Our target is a bacterial SCP2 domain-containing protein, possibly a single domain of a longer chain. The site we are looking at is a largely helical surface, rich in methionine and bordered by polar residues.

The target's sequence is: MADTNTYFSTNLPQRFASDASFQSAVQNVYQFEIEGAGTWHIVPGEGVQEGAHSDPECVVSADKETFDAILDDSSLVMMKFMEGKIAASNMGLAMGLTNFLD

We start from this 91-residue minibinder with three helices: QKKKSKEEEIEQFLEQLLLFIEMLKRAIEAIKNGEDYTEEELRAMRENAESYFDELKEFYEEYEDDFDDDTTEAYEEFVEVFKEFLDVFDQ

Backbone model:
Amino acid sequence: MADTNTYFSTNLPQRFASDASFQSAVQNVYQFEIEGAGTWHIVPGEGVQEGAHSDPECVVSADKETFDAILDDSSLVMMKFMEGKIAASNMGLAMGLTNFLD
Amino acid sequence: QKKKSKEEEIEQFLEQLLLFIEMLKRAIEAIKNGEDYTEEELRAMRENAESYFDELKEFYEEYEDDFDDDTTEAYEEFVEVFKEFLDVFDQ
Repeated sequence: MADTNTYFSTNLPQRFASDASFQSAVQNVYQFEIEGAGTWHIVPGEGVQEGAHSDPECVVSADKETFDAILDDSSLVMMKFMEGKIAASNMGLAMGLTNFLD
Repeated sequence: QKKKSKEEEIEQFLEQLLLFIEMLKRAIEAIKNGEDYTEEELRAMRENAESYFDELKEFYEEYEDDFDDDTTEAYEEFVEVFKEFLDVFDQ
């Protein structure tokens, strides 16, 4: 079961702390703006932070329902992008979202 | 810290082409298999695909002489799959 708030408050920070391969894979500043849940950003070497970053390199937008669905089944992410239910400010960096999804 | 070079962008371009080809193929199958999309959803899918196509086309044209045969082949397939995607909306 996936919940966007739990993902950013617990699961993702734990992965940053325990998985050196994942830490190395995250090389850019991502910001997630999830309507109905909140805003978080990720900084290489620092991990997950609540709120907006002053200069994010990739801003990913979705509503909570869409993001929860993607967390439950990451194979949905490409169709959700096509449908316009999830959007990104930098499509090249957005392809790295698979690194964040379990 | 973010690092980008021309060579890194060219290498990433092939990966982007392959991902977008797969994305387009999945969308074509979903529509052909009769999945229920609203008119708003179909319009968004077409607009997003056109935006992705234009972005990749501009990059390809900018660095055309720098690509190897594998990347050129992937780009040609991308163009063909994109045309097939648009044809689905003519049905």

Every structure and outcome here reflects a computational prediction of the interface, and none comes from the bench. In each round, a script makes substitutions in the best binder so far, which we call the template.

We begin with Gln16Val, in the binder's first helix, where the glutamine just grazes target Gly92. The variant ranks better and becomes the template. Valine lightly touches target Met91 and Gly92, while binder Glu15, Met23 and Leu24 gain contacts. A compact, nonpolar side chain probably helps this helix settle against the target.

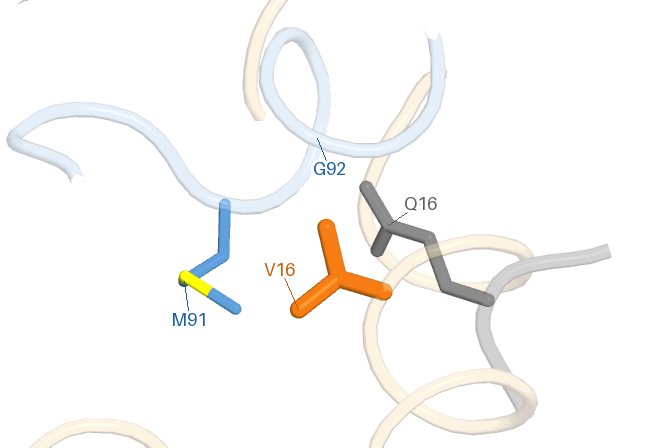
Gln16Val beside target Met91 and Gly92, with the old side chain in gray, the new one in orange and target residues in blue. In every panel, a dashed line is a polar contact in that particular model; the text follows the consensus of the predictions, so the two can differ.

Round two is Met23Asp, further along that helix. The methionine rests against target Met78, Phe81 and Met82. This design is predicted to bind far more tightly, and we keep it. The pose shifts, and the aspartate meets target Leu76, Met78 and Met79, hydrogen bonding to the backbone of both methionines. They lie near the start of a helix, where exposed backbone NH groups suit a carboxylate, so Asp23 likely acts as an anchor.

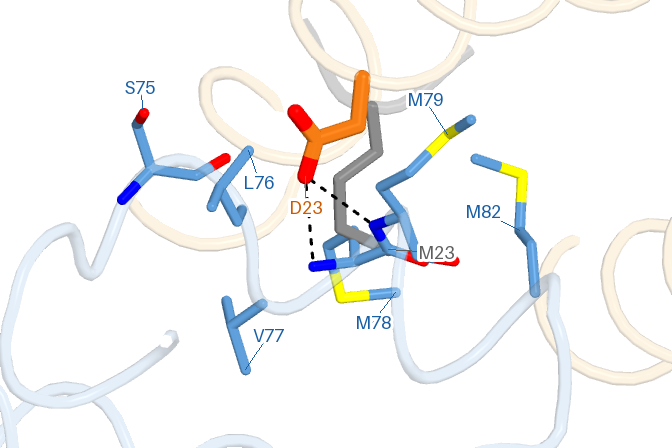
Met23Asp, with the old binder laid onto the new pose, near target Ser75 through Met79 and Met82.

Next come Asp23Thr, Asn48Gln and Phe59Ile together. Asp23 makes the bonds we just saw. In the binder's second helix, Asn48 hydrogen bonds to the backbone of target Met82, and Phe59 has no steady contact. The combination ranks far worse, so the template stays. The binder can no longer be placed reliably. Disrupted backbone bonds are a plausible cause, but we cannot single out one substitution.

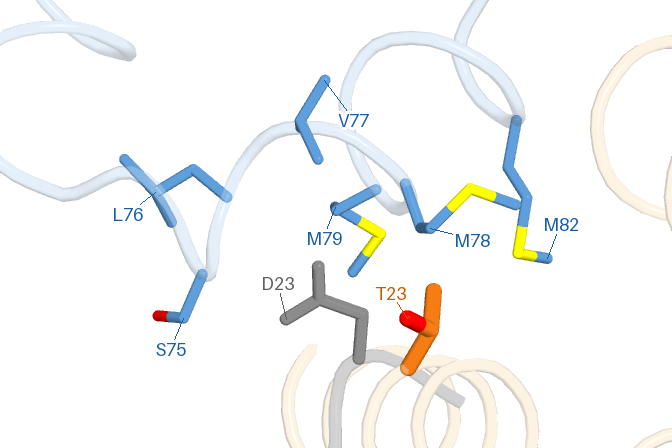
Asp23Thr with target Ser75 through Met79 and Met82.

Round four tries Tyr52Glu in the second helix, where the ring lies against target Met78, Phe81 and Met91. Predicted binding is far weaker, and tyrosine stays. No convincing binding arrangement emerges, presumably because glutamate removes a broad aromatic surface and brings charge to a hydrophobic patch.

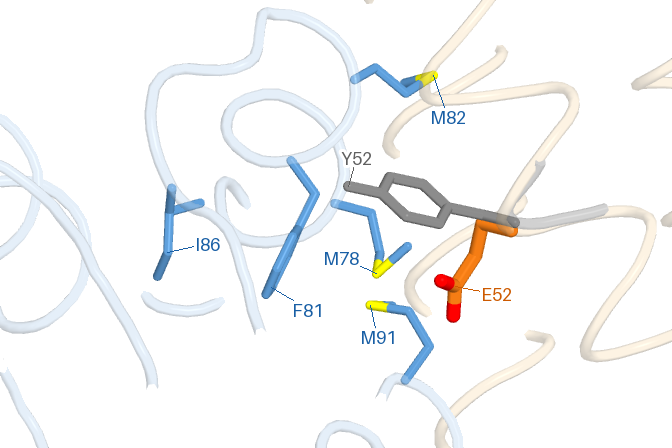
Tyr52Glu, laid onto the earlier pose, among target Met78, Phe81, Met82, Ile86 and Met91.

One helical turn along, we have Glu55Phe. The glutamate touches target Met91 and hydrogen bonds to the backbone of Gly92. This ranks better and is carried forward. Phenylalanine covers target Met91, Gly92 and Met95, and that wider nonpolar contact seems to outweigh the lost hydrogen bond.

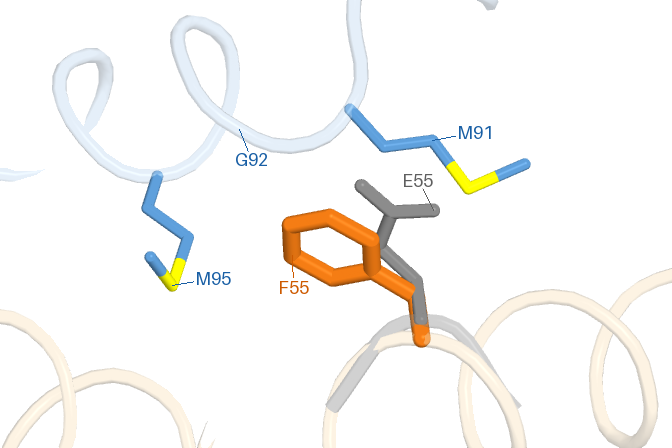
Glu55Phe beside target Met91, Gly92 and Met95.

Round six is Asn48Thr alone. The asparagine both touches target Met82 and bonds to its backbone. The variant ranks far worse and is dropped. Its position on the target is uncertain, but the shorter, branched threonine may be unable to make that bond. The sensitivity suggests that position 48 could also have contributed in round three.

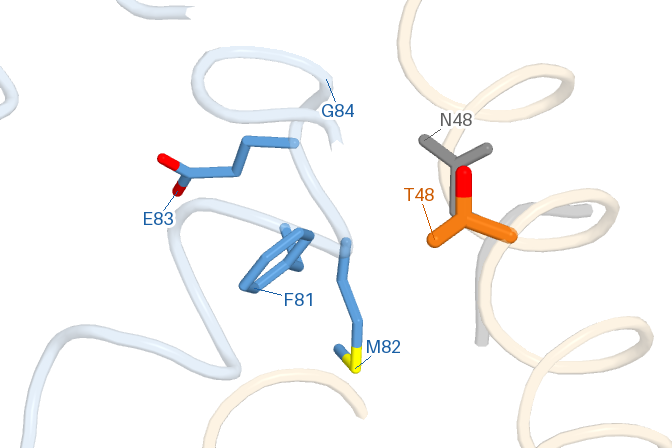
Asn48Thr near target Phe81, Met82, Glu83 and Gly84.

Back in the first helix, Glu22Arg replaces a residue that only brushes target Ser75. The result is predicted to bind far more weakly, so we keep glutamate. Arginine does bond to the Ser75 backbone, but binder Arg26 loses its own bond there, and Asp23 loses its contact with target Leu76 and its bond to Met78. The new interaction appears to displace more valuable ones.

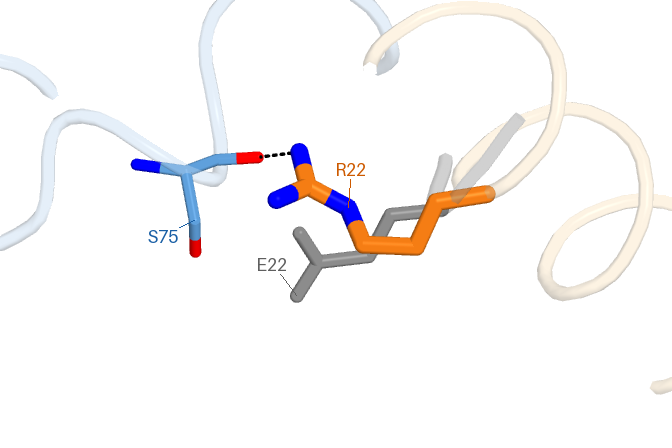
Glu22Arg beside target Ser75.

Round eight pairs Gln1Ser with Tyr52Trp. Gln1, at the tip of the binder's N-terminal loop, has no stable partner, while Tyr52 now touches target Phe81 and Met91. The pair ranks better, and both enter the template. Ser1 still makes no steady contact, whereas tryptophan spans target Met78, Phe81, Met91 and Ala94. The larger ring is a plausible explanation, although it is not tested alone.

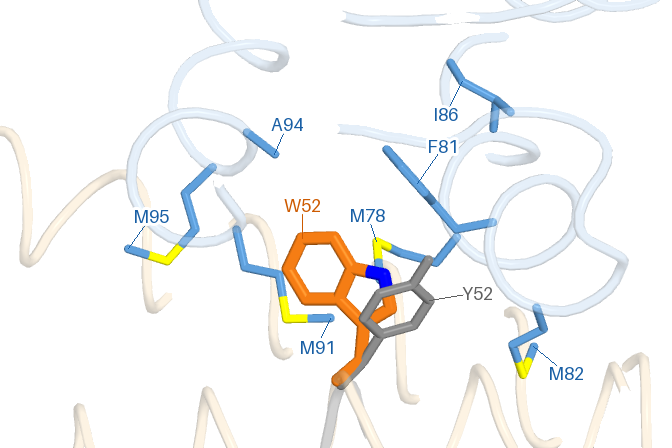
Tyr52Trp among target Met78, Phe81, Met91, Ala94 and their neighbors.

Now consider Lys2Ser with Arg26Thr. Lys2, in that same loop, has no lasting contact. Arg26, in the first helix, hydrogen bonds to target Ser75 and leans on Leu76. The ranking is about the same, and neither is kept. Ser2 grazes target Gln27 and Thr26 touches Met79, so gains and losses may roughly cancel.

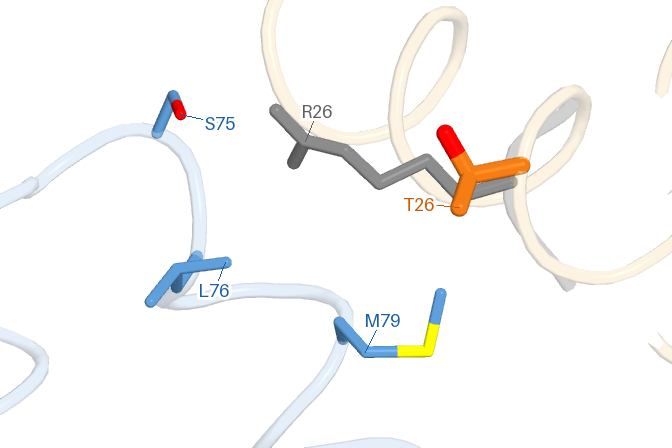
Arg26Thr with target Ser75, Leu76 and Met79.

Round ten brings Ala30Arg, late in the first helix, where alanine makes no consistent contact. Predicted binding hardly changes, and the template stands. Arginine reaches target Met79 and forms a salt bridge with Glu83, but binder Arg26 gives up a hydrogen bond to target Ser75. A salt bridge at the rim competes with water, which may limit its worth.

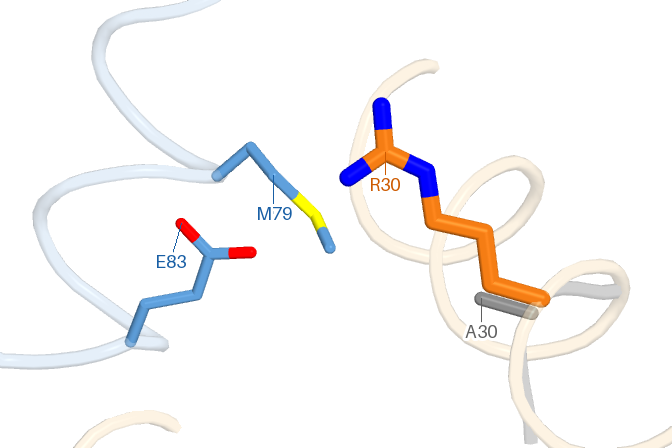
Ala30Arg near target Met79 and Glu83.

Then we see Arg26Thr by itself, again removing the side chain that engages target Ser75 and Leu76. It ranks about level with the template, which keeps its arginine. Threonine again finds target Met79, and binder Met45 picks up target Glu83. The arginine's bonds therefore look replaceable, pointing to the disturbance of Asp23 as the likelier problem in round seven.

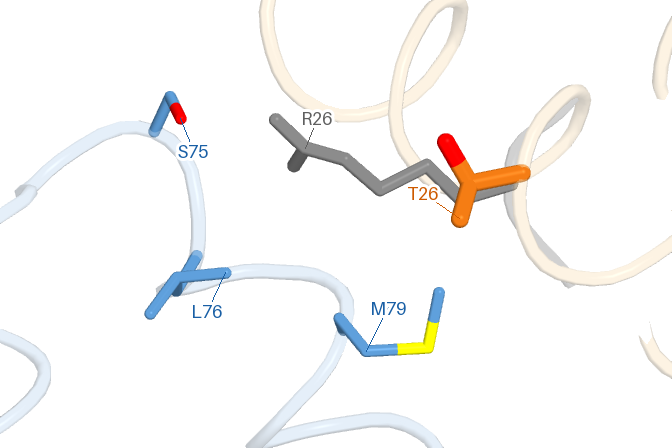
Arg26Thr beside target Ser75, Leu76 and Met79.

Round twelve isolates Lys2Ser, at the loop position with no regular partner. There is no appreciable change in rank, and the variant is set aside. Serine only skims target Gln27 and Asn28, apparently too lightly to matter.

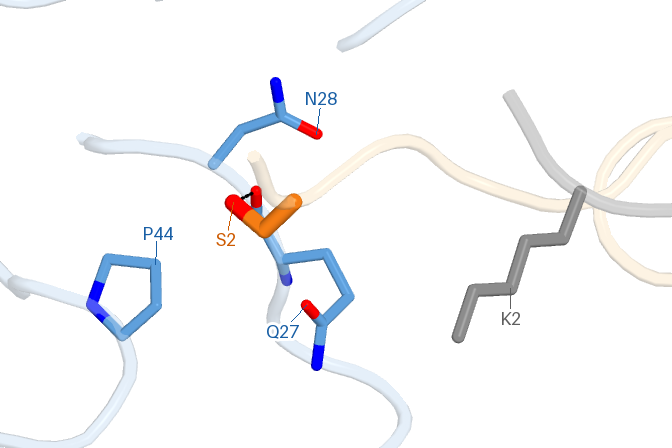
Lys2Ser, with the old binder laid onto the new pose, near target Gln27, Asn28 and Pro44.

Round thirteen combines Lys2Ser, Lys4Leu and Gln12Asn. Neither loop lysine holds onto the target, and Gln12, in the first helix, touches target Met95. This design is predicted to bind more tightly, so all three are carried forward. Leu4 rests on target Ala25 and Gln27, and binder Ser1 and Lys3 make backbone hydrogen bonds to target Asn28. Asn12 keeps the Met95 contact and adds a hydrogen bond to target Asn99. Since Ser2 does little alone, the gain may come from Leu4, Asn12 or the combination.

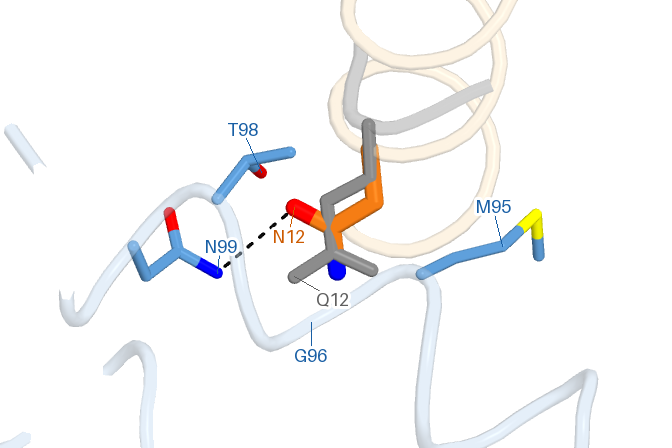
Gln12Asn with target Met95, Gly96, Thr98 and Asn99.

With Phe55Leu, we return to the ring covering target Met91, Gly92 and Met95. The two designs rank about equally, and phenylalanine remains. Leucine holds onto Met91 and Gly92 without reaching Met95, which suggests that nonpolar bulk matters more here than aromaticity.

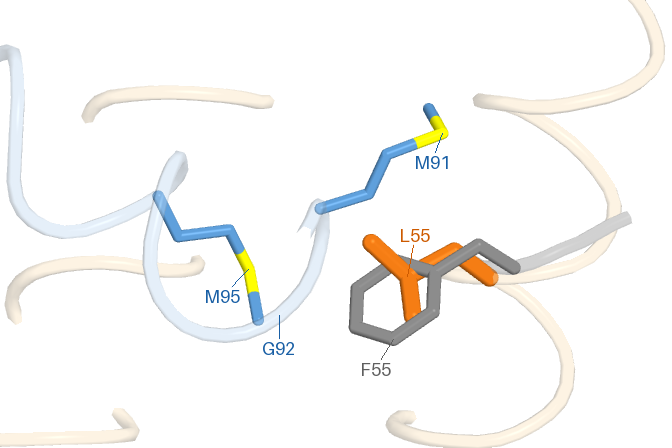
Phe55Leu beside target Met91, Gly92 and Met95.

Round fifteen is Met45Val, in the second helix, where the methionine contacts target Met82. Predicted binding is essentially unchanged, and we leave the template alone. Valine touches target Met82 and Glu83, while binder Phe85 loses its Met82 contact. This position seems to tolerate a smaller hydrophobic residue.

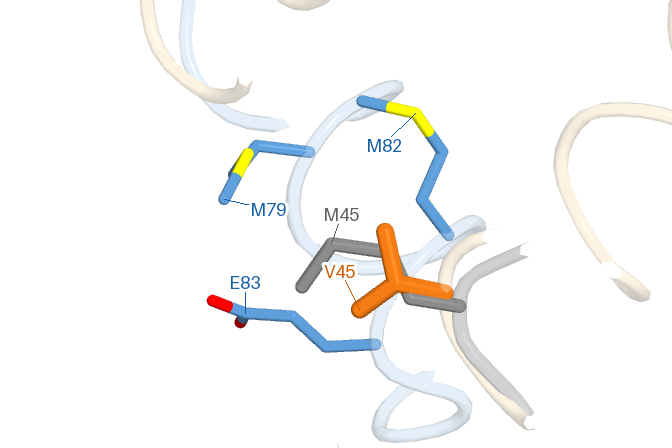
Met45Val near target Met79, Met82 and Glu83.

Round sixteen is Ala27His, in the first helix, where alanine sits against target Met79. It ranks worse and is not adopted. Histidine adds contact with target Met82 and a hydrogen bond to Glu83, yet binder Asp23 loses target Leu76 and its bond to Met78. We saw the same losses with Arg22, so the extra bulk probably unsettles the anchor.

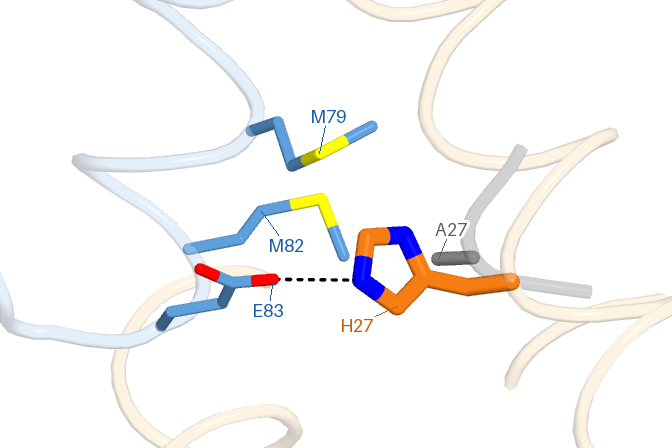
Ala27His with target Met79, Met82 and Glu83.

The best design overall is thus the one from round thirteen. It carries Gln1Ser, Lys2Ser, Lys4Leu, Gln12Asn, Gln16Val, Met23Asp, Tyr52Trp and Glu55Phe. It ranks far better than the start, and its interface is predicted with confidence.

Its sequence is: SSKLSKEEEIENFLEVLLLFIEDLKRAIEAIKNGEDYTEEELRAMRENAESWFDFLKEFYEEYEDDFDDDTTEAYEEFVEVFKEFLDVFDQ

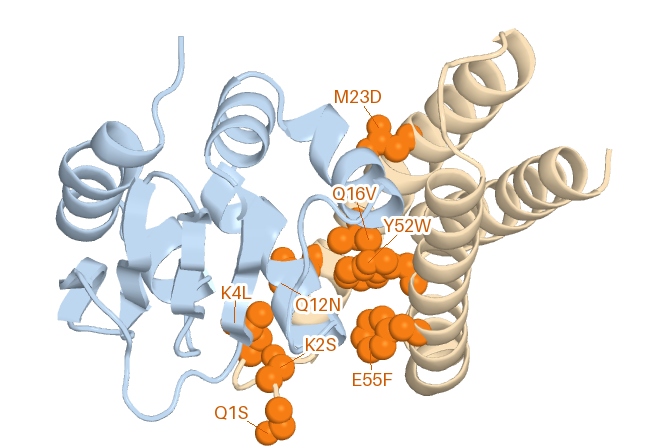
The whole final complex, with the target in pale blue, the binder in pale orange and side chains that differ from the start as orange spheres.

So what does this target want from a binder? The predictions favor nonpolar cover for its methionine-rich face: a large aromatic at binder position 52, phenylalanine or leucine at 55, and a compact valine at 16. They also favor two well-placed polar side chains that bond to the target's backbone, Asp23 at target Met78 and Met79, and Asn48 at target Met82. At the edge, binder Ser2, Leu4 and Asn12 are favored as a group, while positions 26, 30 and 45 allow some variation.

The predictions argue against negative charge at binder position 52, threonine at 48, and larger residues at 22 or 27 that disturb Asp23, even when those residues make new hydrogen bonds of their own.